A binder for CheD, a probable chemoreceptor glutamine deamidase from bacteria, has to satisfy several kinds of chemistry at once. The site mixes greasy methionines and leucines with charged side chains and exposed backbone. Covering the greasy parts is generally favorable, but any polar group buried along the way needs a partner to replace the water it loses.

The target sequence is: MPRSPCHDRPDLPLGHVSIGDCAFAPRPMLLTTVLGSCVCATFHHPGRRAGGMFHAMLPDRGMRKNTERTPVCTFADLAVEAMVERFRAAGMAPDELVVKLFGGANTMEAAGRSELNDMLDVGAKNVRTALAALAAHGLAPTVSDVLGPHGRKLYFATATGEVWLSYLTPELARKYLAERKRC

The starting design, a 71-residue minibinder, is: NDDGLTEEERDAIDLEEARHLFAELKFIVRFALEEIGEPSDDASVERVAERFLENYLSRESDVERGRERRV

The predicted pose of the binder on its target:
């Protein structure tokens, strides 16, 4: 079994990147997130040993009628823009960044509620939008692990650009439901 | 020098991961209920999210436990 990066690098600070977060790490750290239909792009600057990533839930502001209270990085297009600008403000041009893209799974479907199902089927749209936004800056992921039926857990080492990825399965859901029903 | 986990330790990690995935699901469900004008209080979100999770179980019963990659 592959080792957990937390076990291999206990000296690194660990940060969890939640829905709507854009994290920028100018110094080495380990960033982690769990993805269903949401998308995460990792950004690595090899020369500066800096990195960042975001966790976006929706492709763009058109998916929501009122976005005043919604964090900017909730939207994949805006999260890409925010991350590129954060690196640029720190003196790191887009053509110096290595990008990887993860997530966008179709993990869930509700029977008998077609409008709700349509709203929840955002995985492919998130991936498409993230790719288009990256391409607008001349960026393409060097690694893409996207779509499909499984959620993902990842750890991103910002100094090296390495990502540890594992897939989440229905067994996890069974364990959670069993725990909720314990007497 | 195998740093592999015991079954108990792996179960605890799996449960934490499931909790995070379910939290993401609840966030998305709340968004969807709000947009279609349905009740979106915590209890309503929980009930809808649990139905999605139960449906996922029925669809994915033969899927192997998660594979691991380093990229």

All structures and binding effects here are model predictions, and none should be taken as an experimental result. The binder lays two helices against CheD and pairs a short terminal strand with one of the target's strands. Each step changes binder residues in the running best, initially the starting design, and is compared with it.

The first step combines L57M, R69T and R70M. Leu57, in the second helix, rests on CheD's Pro170, Ala173 and Arg174. In the strand, Arg69 and Arg70 form salt bridges to the target's Asp145 and Glu162, respectively. Predicted binding is about the same, so the changes are set aside. Met57 trades Pro170 for CheD's Leu177, and both salt bridges disappear, suggesting that neither is essential.

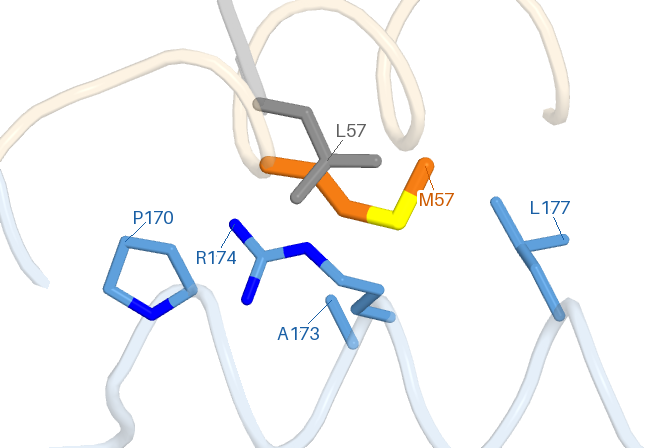
L57M beside CheD's Pro170, Ala173, Arg174 and Leu177, with the old side chain gray, the new one orange and target residues blue. Throughout, dashed lines are the polar contacts of just the one model drawn; a bond that most other predictions lack is treated as absent in the text.

Next come F52M, E60R and R69V. Phe52, in the second helix, covers CheD's Met108 to Ala110, Leu116 and Leu120. Glu60, in a loop, has no steady partner, and Arg69 pairs with Asp145. The set is expected to make little difference and is dropped. Met52 keeps most of the packing, Arg60 reaches the target's Pro149, and Val69 retains a backbone hydrogen bond to Leu165.

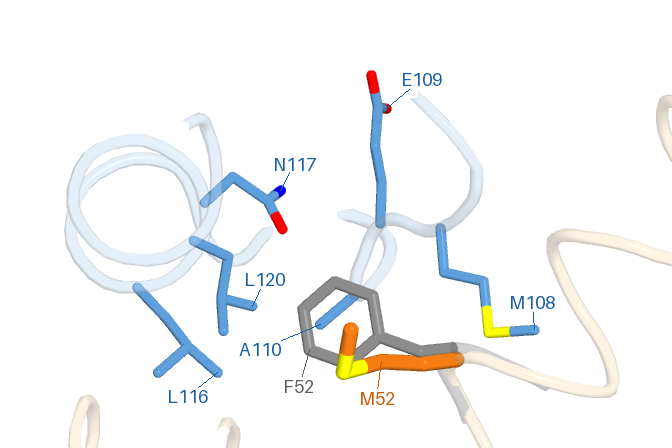
F52M among CheD's Met108, Glu109, Ala110, Leu116 and Leu120.

R69I, on its own, replaces the arginine that bridges to CheD's Asp145. No real effect on binding is predicted, and arginine stays. Ile69 leans on the target's Tyr167 and still bonds to the backbone of Leu165, so strand pairing may matter more here than charge.

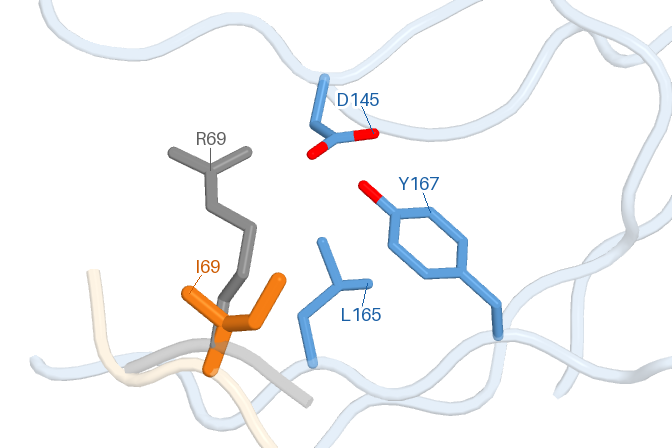
R69I with CheD's Asp145, Leu165 and Tyr167.

In the first helix, L15Y replaces a leucine lying against CheD's Lys175 and Glu179. The prediction stays level, and the change is not kept. The ring meets the target's Tyr176 and Glu179, apparently an even trade.

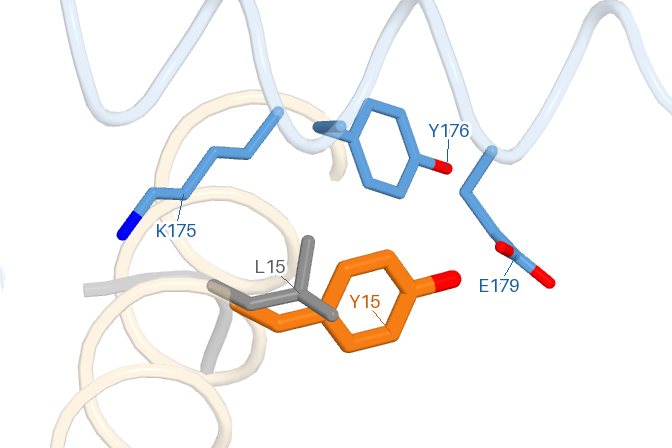
L15Y near CheD's Lys175, Tyr176 and Glu179.

E38Q, R67M and R70V arrive together. The loop residues Glu38 and Arg67 hold CheD's Arg113 and Tyr167, respectively, while Arg70 contacts Glu162 and Trp164. The trio is expected neither to help nor to hurt, and the running best stands. Both loop positions largely let go, while Val70 keeps its neighbors without a salt bridge. The lost charge pairs probably contribute little.

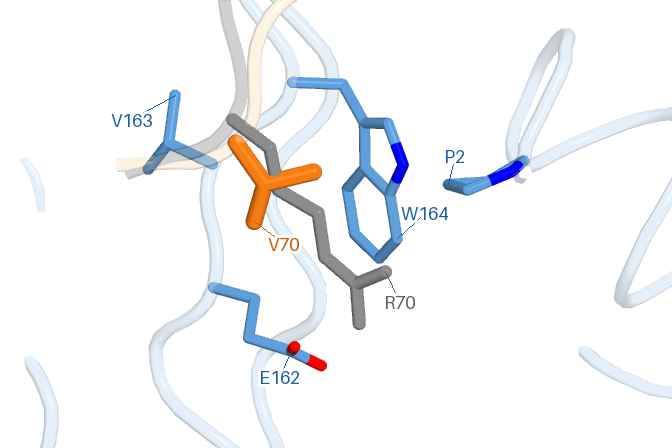
R70V beside CheD's Glu162, Val163 and Trp164.

Another step makes E34R, F52I and E60Q. Glu34, in the first helix, pairs with CheD's Arg64, Phe52 spans the patch around Met108 and Leu120, and Glu60 is free. Computed binding hardly moves, so none is retained. Arg34 finds no partner, Ile52 keeps only the target's Met108 to Ala110, and Gln60 touches Pro170. Position 52 seems to tolerate several hydrophobic shapes.

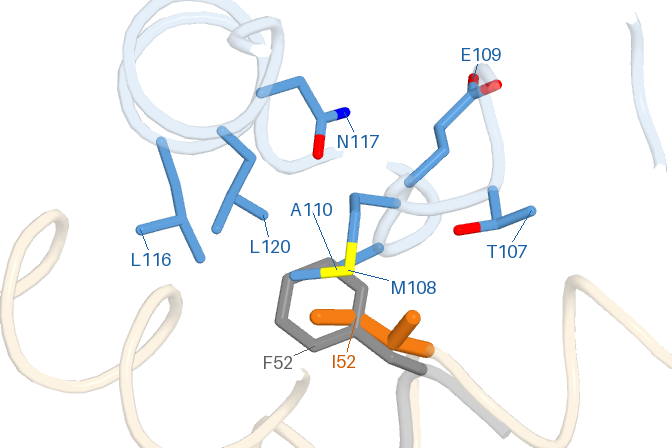
F52I with CheD's Thr107 to Ala110, Leu116 and Leu120.

H20F swaps a first-helix histidine that sits on CheD's Val34. The expected effect is neutral, leaving histidine in place. Phe20 keeps that contact and adds the target's His16, so either ring appears adequate.

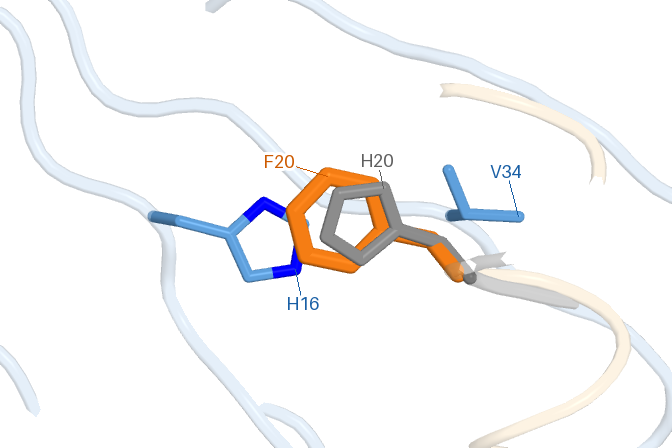
H20F next to CheD's His16 and Val34.

F31L, E35Q and E60K follow. Late in the first helix, Phe31 nestles among CheD's Met57, Leu58, Met63, Arg64 and Met119, and Glu35 bonds to the backbone of Lys65. Glu60 is unengaged. The variant is predicted to bind much as before and is set aside. Leu31 loses only Met57, Gln35 bonds to the backbone of Met63 instead, and Lys60 stays free, which may explain the even result.

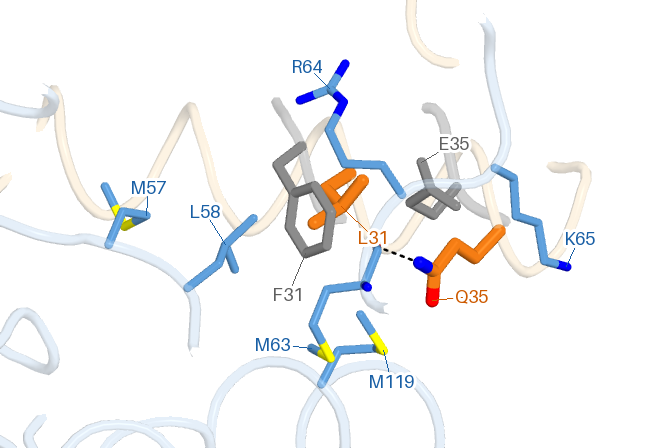
F31L and E35Q among CheD's Met57, Leu58, Met63 to Lys65 and Met119.

The next step joins N1D, L15Y and R65N. Asn1 and Arg65, both in loops, only graze CheD's Arg3 and Thr169, respectively, while Leu15 lies on Lys175 and Glu179. No net benefit is expected, and nothing carries forward. Asp1 is unattached, Tyr15 again meets the target's Tyr176, and Asn65 hydrogen-bonds to Thr169, perhaps gaining little over a bond to water.

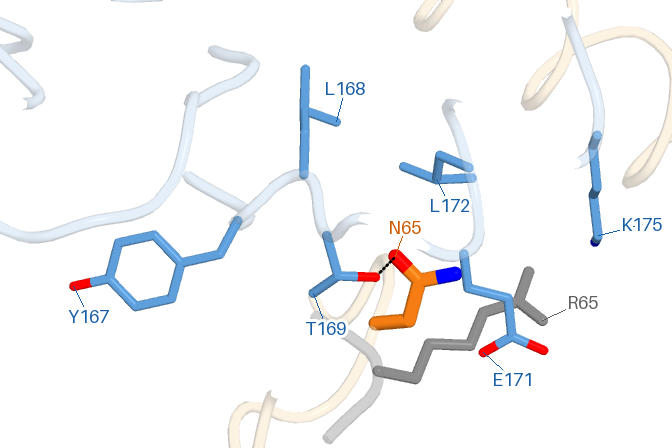
R65N near CheD's Thr169, Leu172 and Lys175.

L57A shortens the second-helix leucine that touches CheD's Pro170, Ala173 and Arg174. This is expected to help greatly, and the variant becomes the running best. Ala57 still meets Ala173 and Arg174, and its backbone hydrogen-bonds to the latter. Nearby, the binder's Leu53 gains contact with the target's Tyr176, and Glu54 with Leu177.

A small side chain probably lets the two proteins' helices settle together more comfortably. Methionine made the same hydrogen bond in the first step without a predicted gain, which points toward size, although other changes accompanied it.

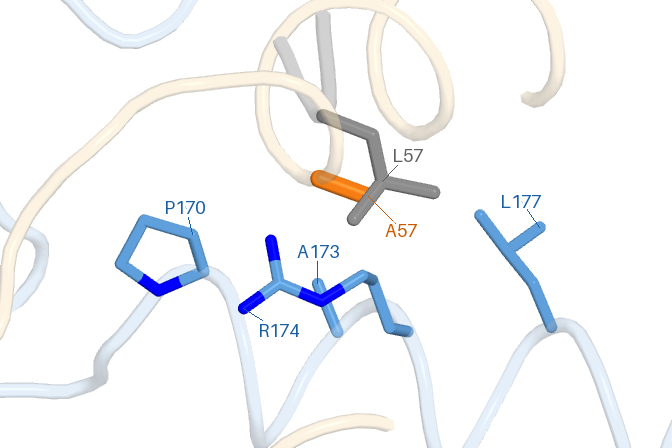
L57A facing CheD's Pro170, Ala173, Arg174 and Leu177.

On that background come L25I and F31W, both in the first helix. Leu25 touches CheD's Met108, and Phe31 occupies the methionine-rich patch around Met63 and Met119. The pair is expected to help, and both are kept. Ile25 stays on Met108, while Trp31 adds the target's Val122 and a hydrogen bond to the backbone of Met63. The larger ring, with its NH donor, plausibly suits a greasy patch edged by backbone, but the two changes cannot be credited separately.

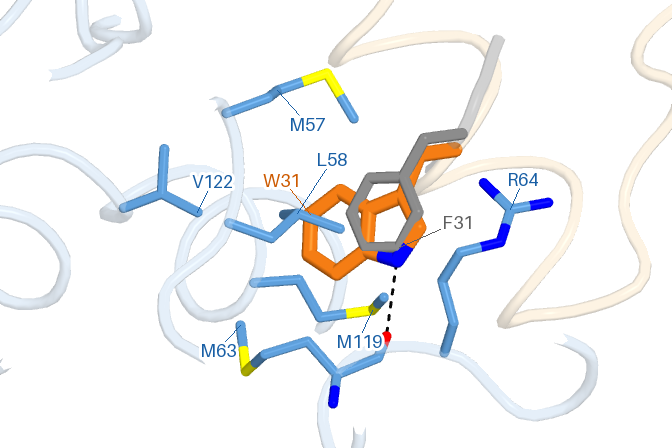
F31W among CheD's Met57, Leu58, Met63, Arg64, Met119 and Val122.

Then come E17D, F27A and E68F. In the first helix, Glu17 pairs with CheD's Lys153 and touches Leu168, while Phe27 rests on Ile19. Glu68, just before the strand, contacts only Ser4. Together they are expected to help, giving a new running best. Asp17 preserves the salt bridge, Ala27 nearly leaves the interface, and Phe68 spreads onto the target's Lys153, Tyr155, Trp164, Leu165 and Ser166. Covering this partly aromatic surface is an appealing explanation, though the other changes may contribute.

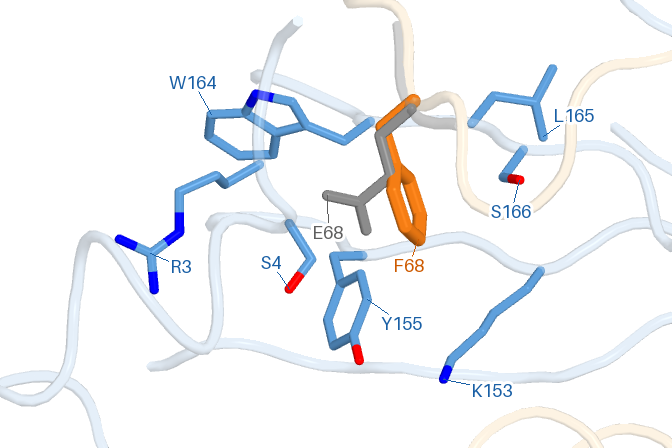
E68F with CheD's Ser4, Lys153, Tyr155 and Trp164 to Ser166.

W31F, F68Y and R69K alter the tryptophan bonded to CheD's Met63, the ring on Tyr155 and Trp164, and the arginine paired with Asp145. Modelled binding is comparable, so the running best holds. Phe31 gives up the hydrogen bond and Val122, Tyr68 covers similar ground, and Lys69 keeps the salt bridge. Tryptophan thus looks dispensable in this combination, a reason for caution about its part in the earlier gain.

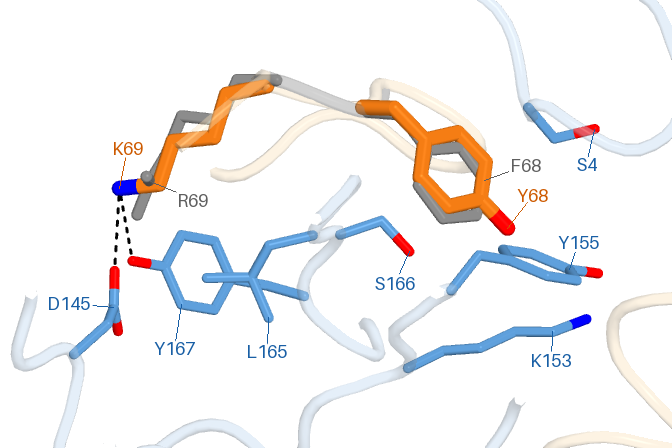
F68Y and R69K beside CheD's Asp145, Tyr155 and Leu165 to Tyr167.

R70H replaces a strand arginine that now rests only on CheD's Trp164. The prediction is essentially unchanged, and arginine remains. His70 touches both Trp164 and Glu162, suggesting that this surface accepts varied side chains.

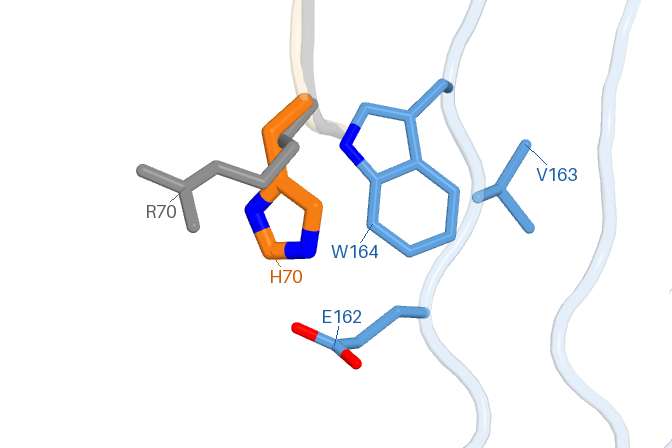
R70H alongside CheD's Glu162, Val163 and Trp164.

I28L, E46A and Y56R span both helices. Ile28 touches CheD's Met57 and Met108, and Glu46 pairs with Arg180. Tyr56 fits against the target's Thr107, His150 and Pro170 while hydrogen-bonding to the backbone of Gly151 and Leu168. The combination is expected to hurt and is rejected. Leu28 keeps both methionines, Ala46 loses the salt bridge, and Arg56 holds only Thr107 and a new bond to the backbone of Pro149. This step alone cannot assign the blame.

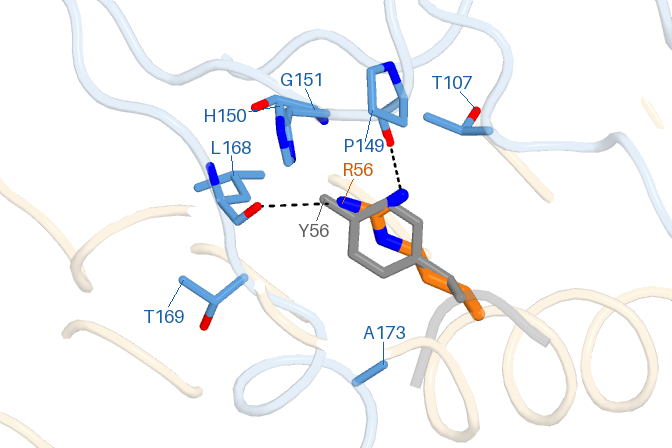
Y56R near CheD's Thr107, Pro149 to Gly151 and Leu168.

Along the first helix, D17N, I28V and E35Q affect the salt bridge to CheD's Lys153, the packing against Met57 and Met108, and the contacts with Arg64, Lys65 and Met119. Binding is predicted to hold steady, and the changes are left behind. Asn17 hydrogen-bonds to Lys153, Val28 reaches both methionines, and Gln35 keeps only Met119. These conservative swaps probably preserve enough of the fit.

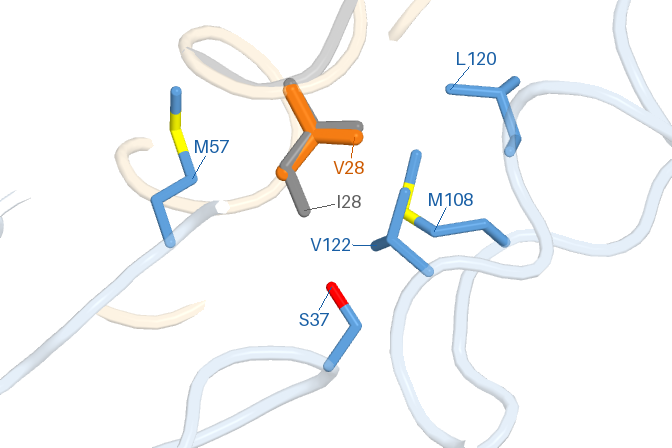
I28V with CheD's Met57, Met108 and Leu120.

R70P puts proline in place of the arginine lying on CheD's Trp164. It is expected to be neutral and is not adopted. Pro70 still touches Trp164, although the binder's Val71 loses the target's Val143. Proline lacks a backbone NH, but it may be tolerated because the binder's positions 69 and 71 supply the strand pairing.

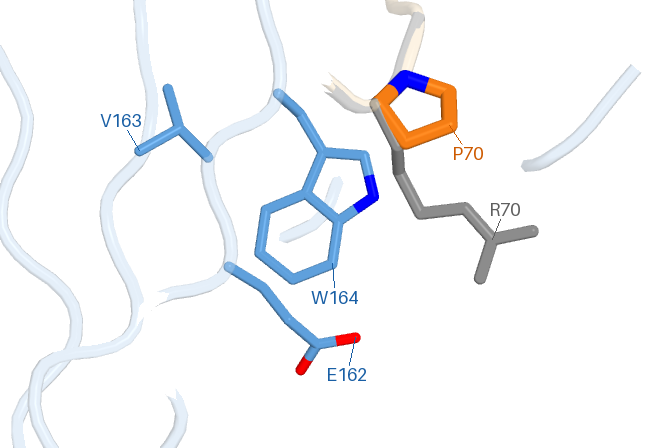
R70P against CheD's Glu162, Val163 and Trp164.

Y56R, taken alone, replaces the tyrosine that links the backbone of CheD's Gly151 and Leu168. This is expected to hurt, so tyrosine stays. Arg56 retains only Thr107, and the binder's Arg59 loses its bonds to the target's Asn106 and Pro149. A flexible, charged chain probably cannot reproduce a rigid ring with a well-placed hydroxyl. This change could by itself account for the setback seen with I28L and E46A.

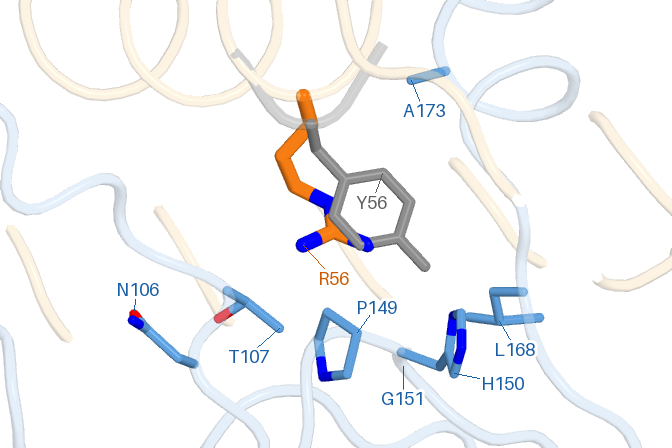
Y56R among CheD's Asn106, Thr107, Pro149 to Gly151 and Leu168.

The best design overall carries E17D, L25I, F27A, F31W, L57A and E68F, and its predicted binding is far better than that of the start.

Its sequence is: NDDGLTEEERDAIDLEDARHLFAEIKAIVRWALEEIGEPSDDASVERVAERFLENYASRESDVERGRFRRV

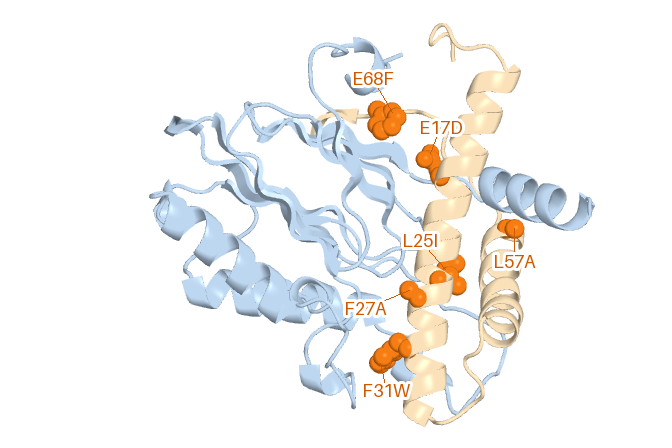
The whole final complex, with CheD pale blue, the binder pale orange and side chains that differ from the start as orange spheres.

Against CheD, the predictions most clearly favor a small residue at binder position 57 beside a tyrosine at 56, both supported by single changes. They also favor Ile25 with Trp31 at the target's methionine-rich surface, and an aromatic ring at 68 together with Asp17 and Ala27, though that evidence comes from groups of changes.

The rest of the modelled interface includes hydrophobic side chains at binder positions 28, 52 and 53, backbone pairing at 69 and 71, and Glu24, never varied, which bonds to CheD's His55 and the backbone of Gly36 to Cys38. Side chains at 69 and 70 appear forgiving, and several salt bridges seem expendable. What the predictions advise against is a bulky side chain at 57, or exchanging the ring at 56 for arginine.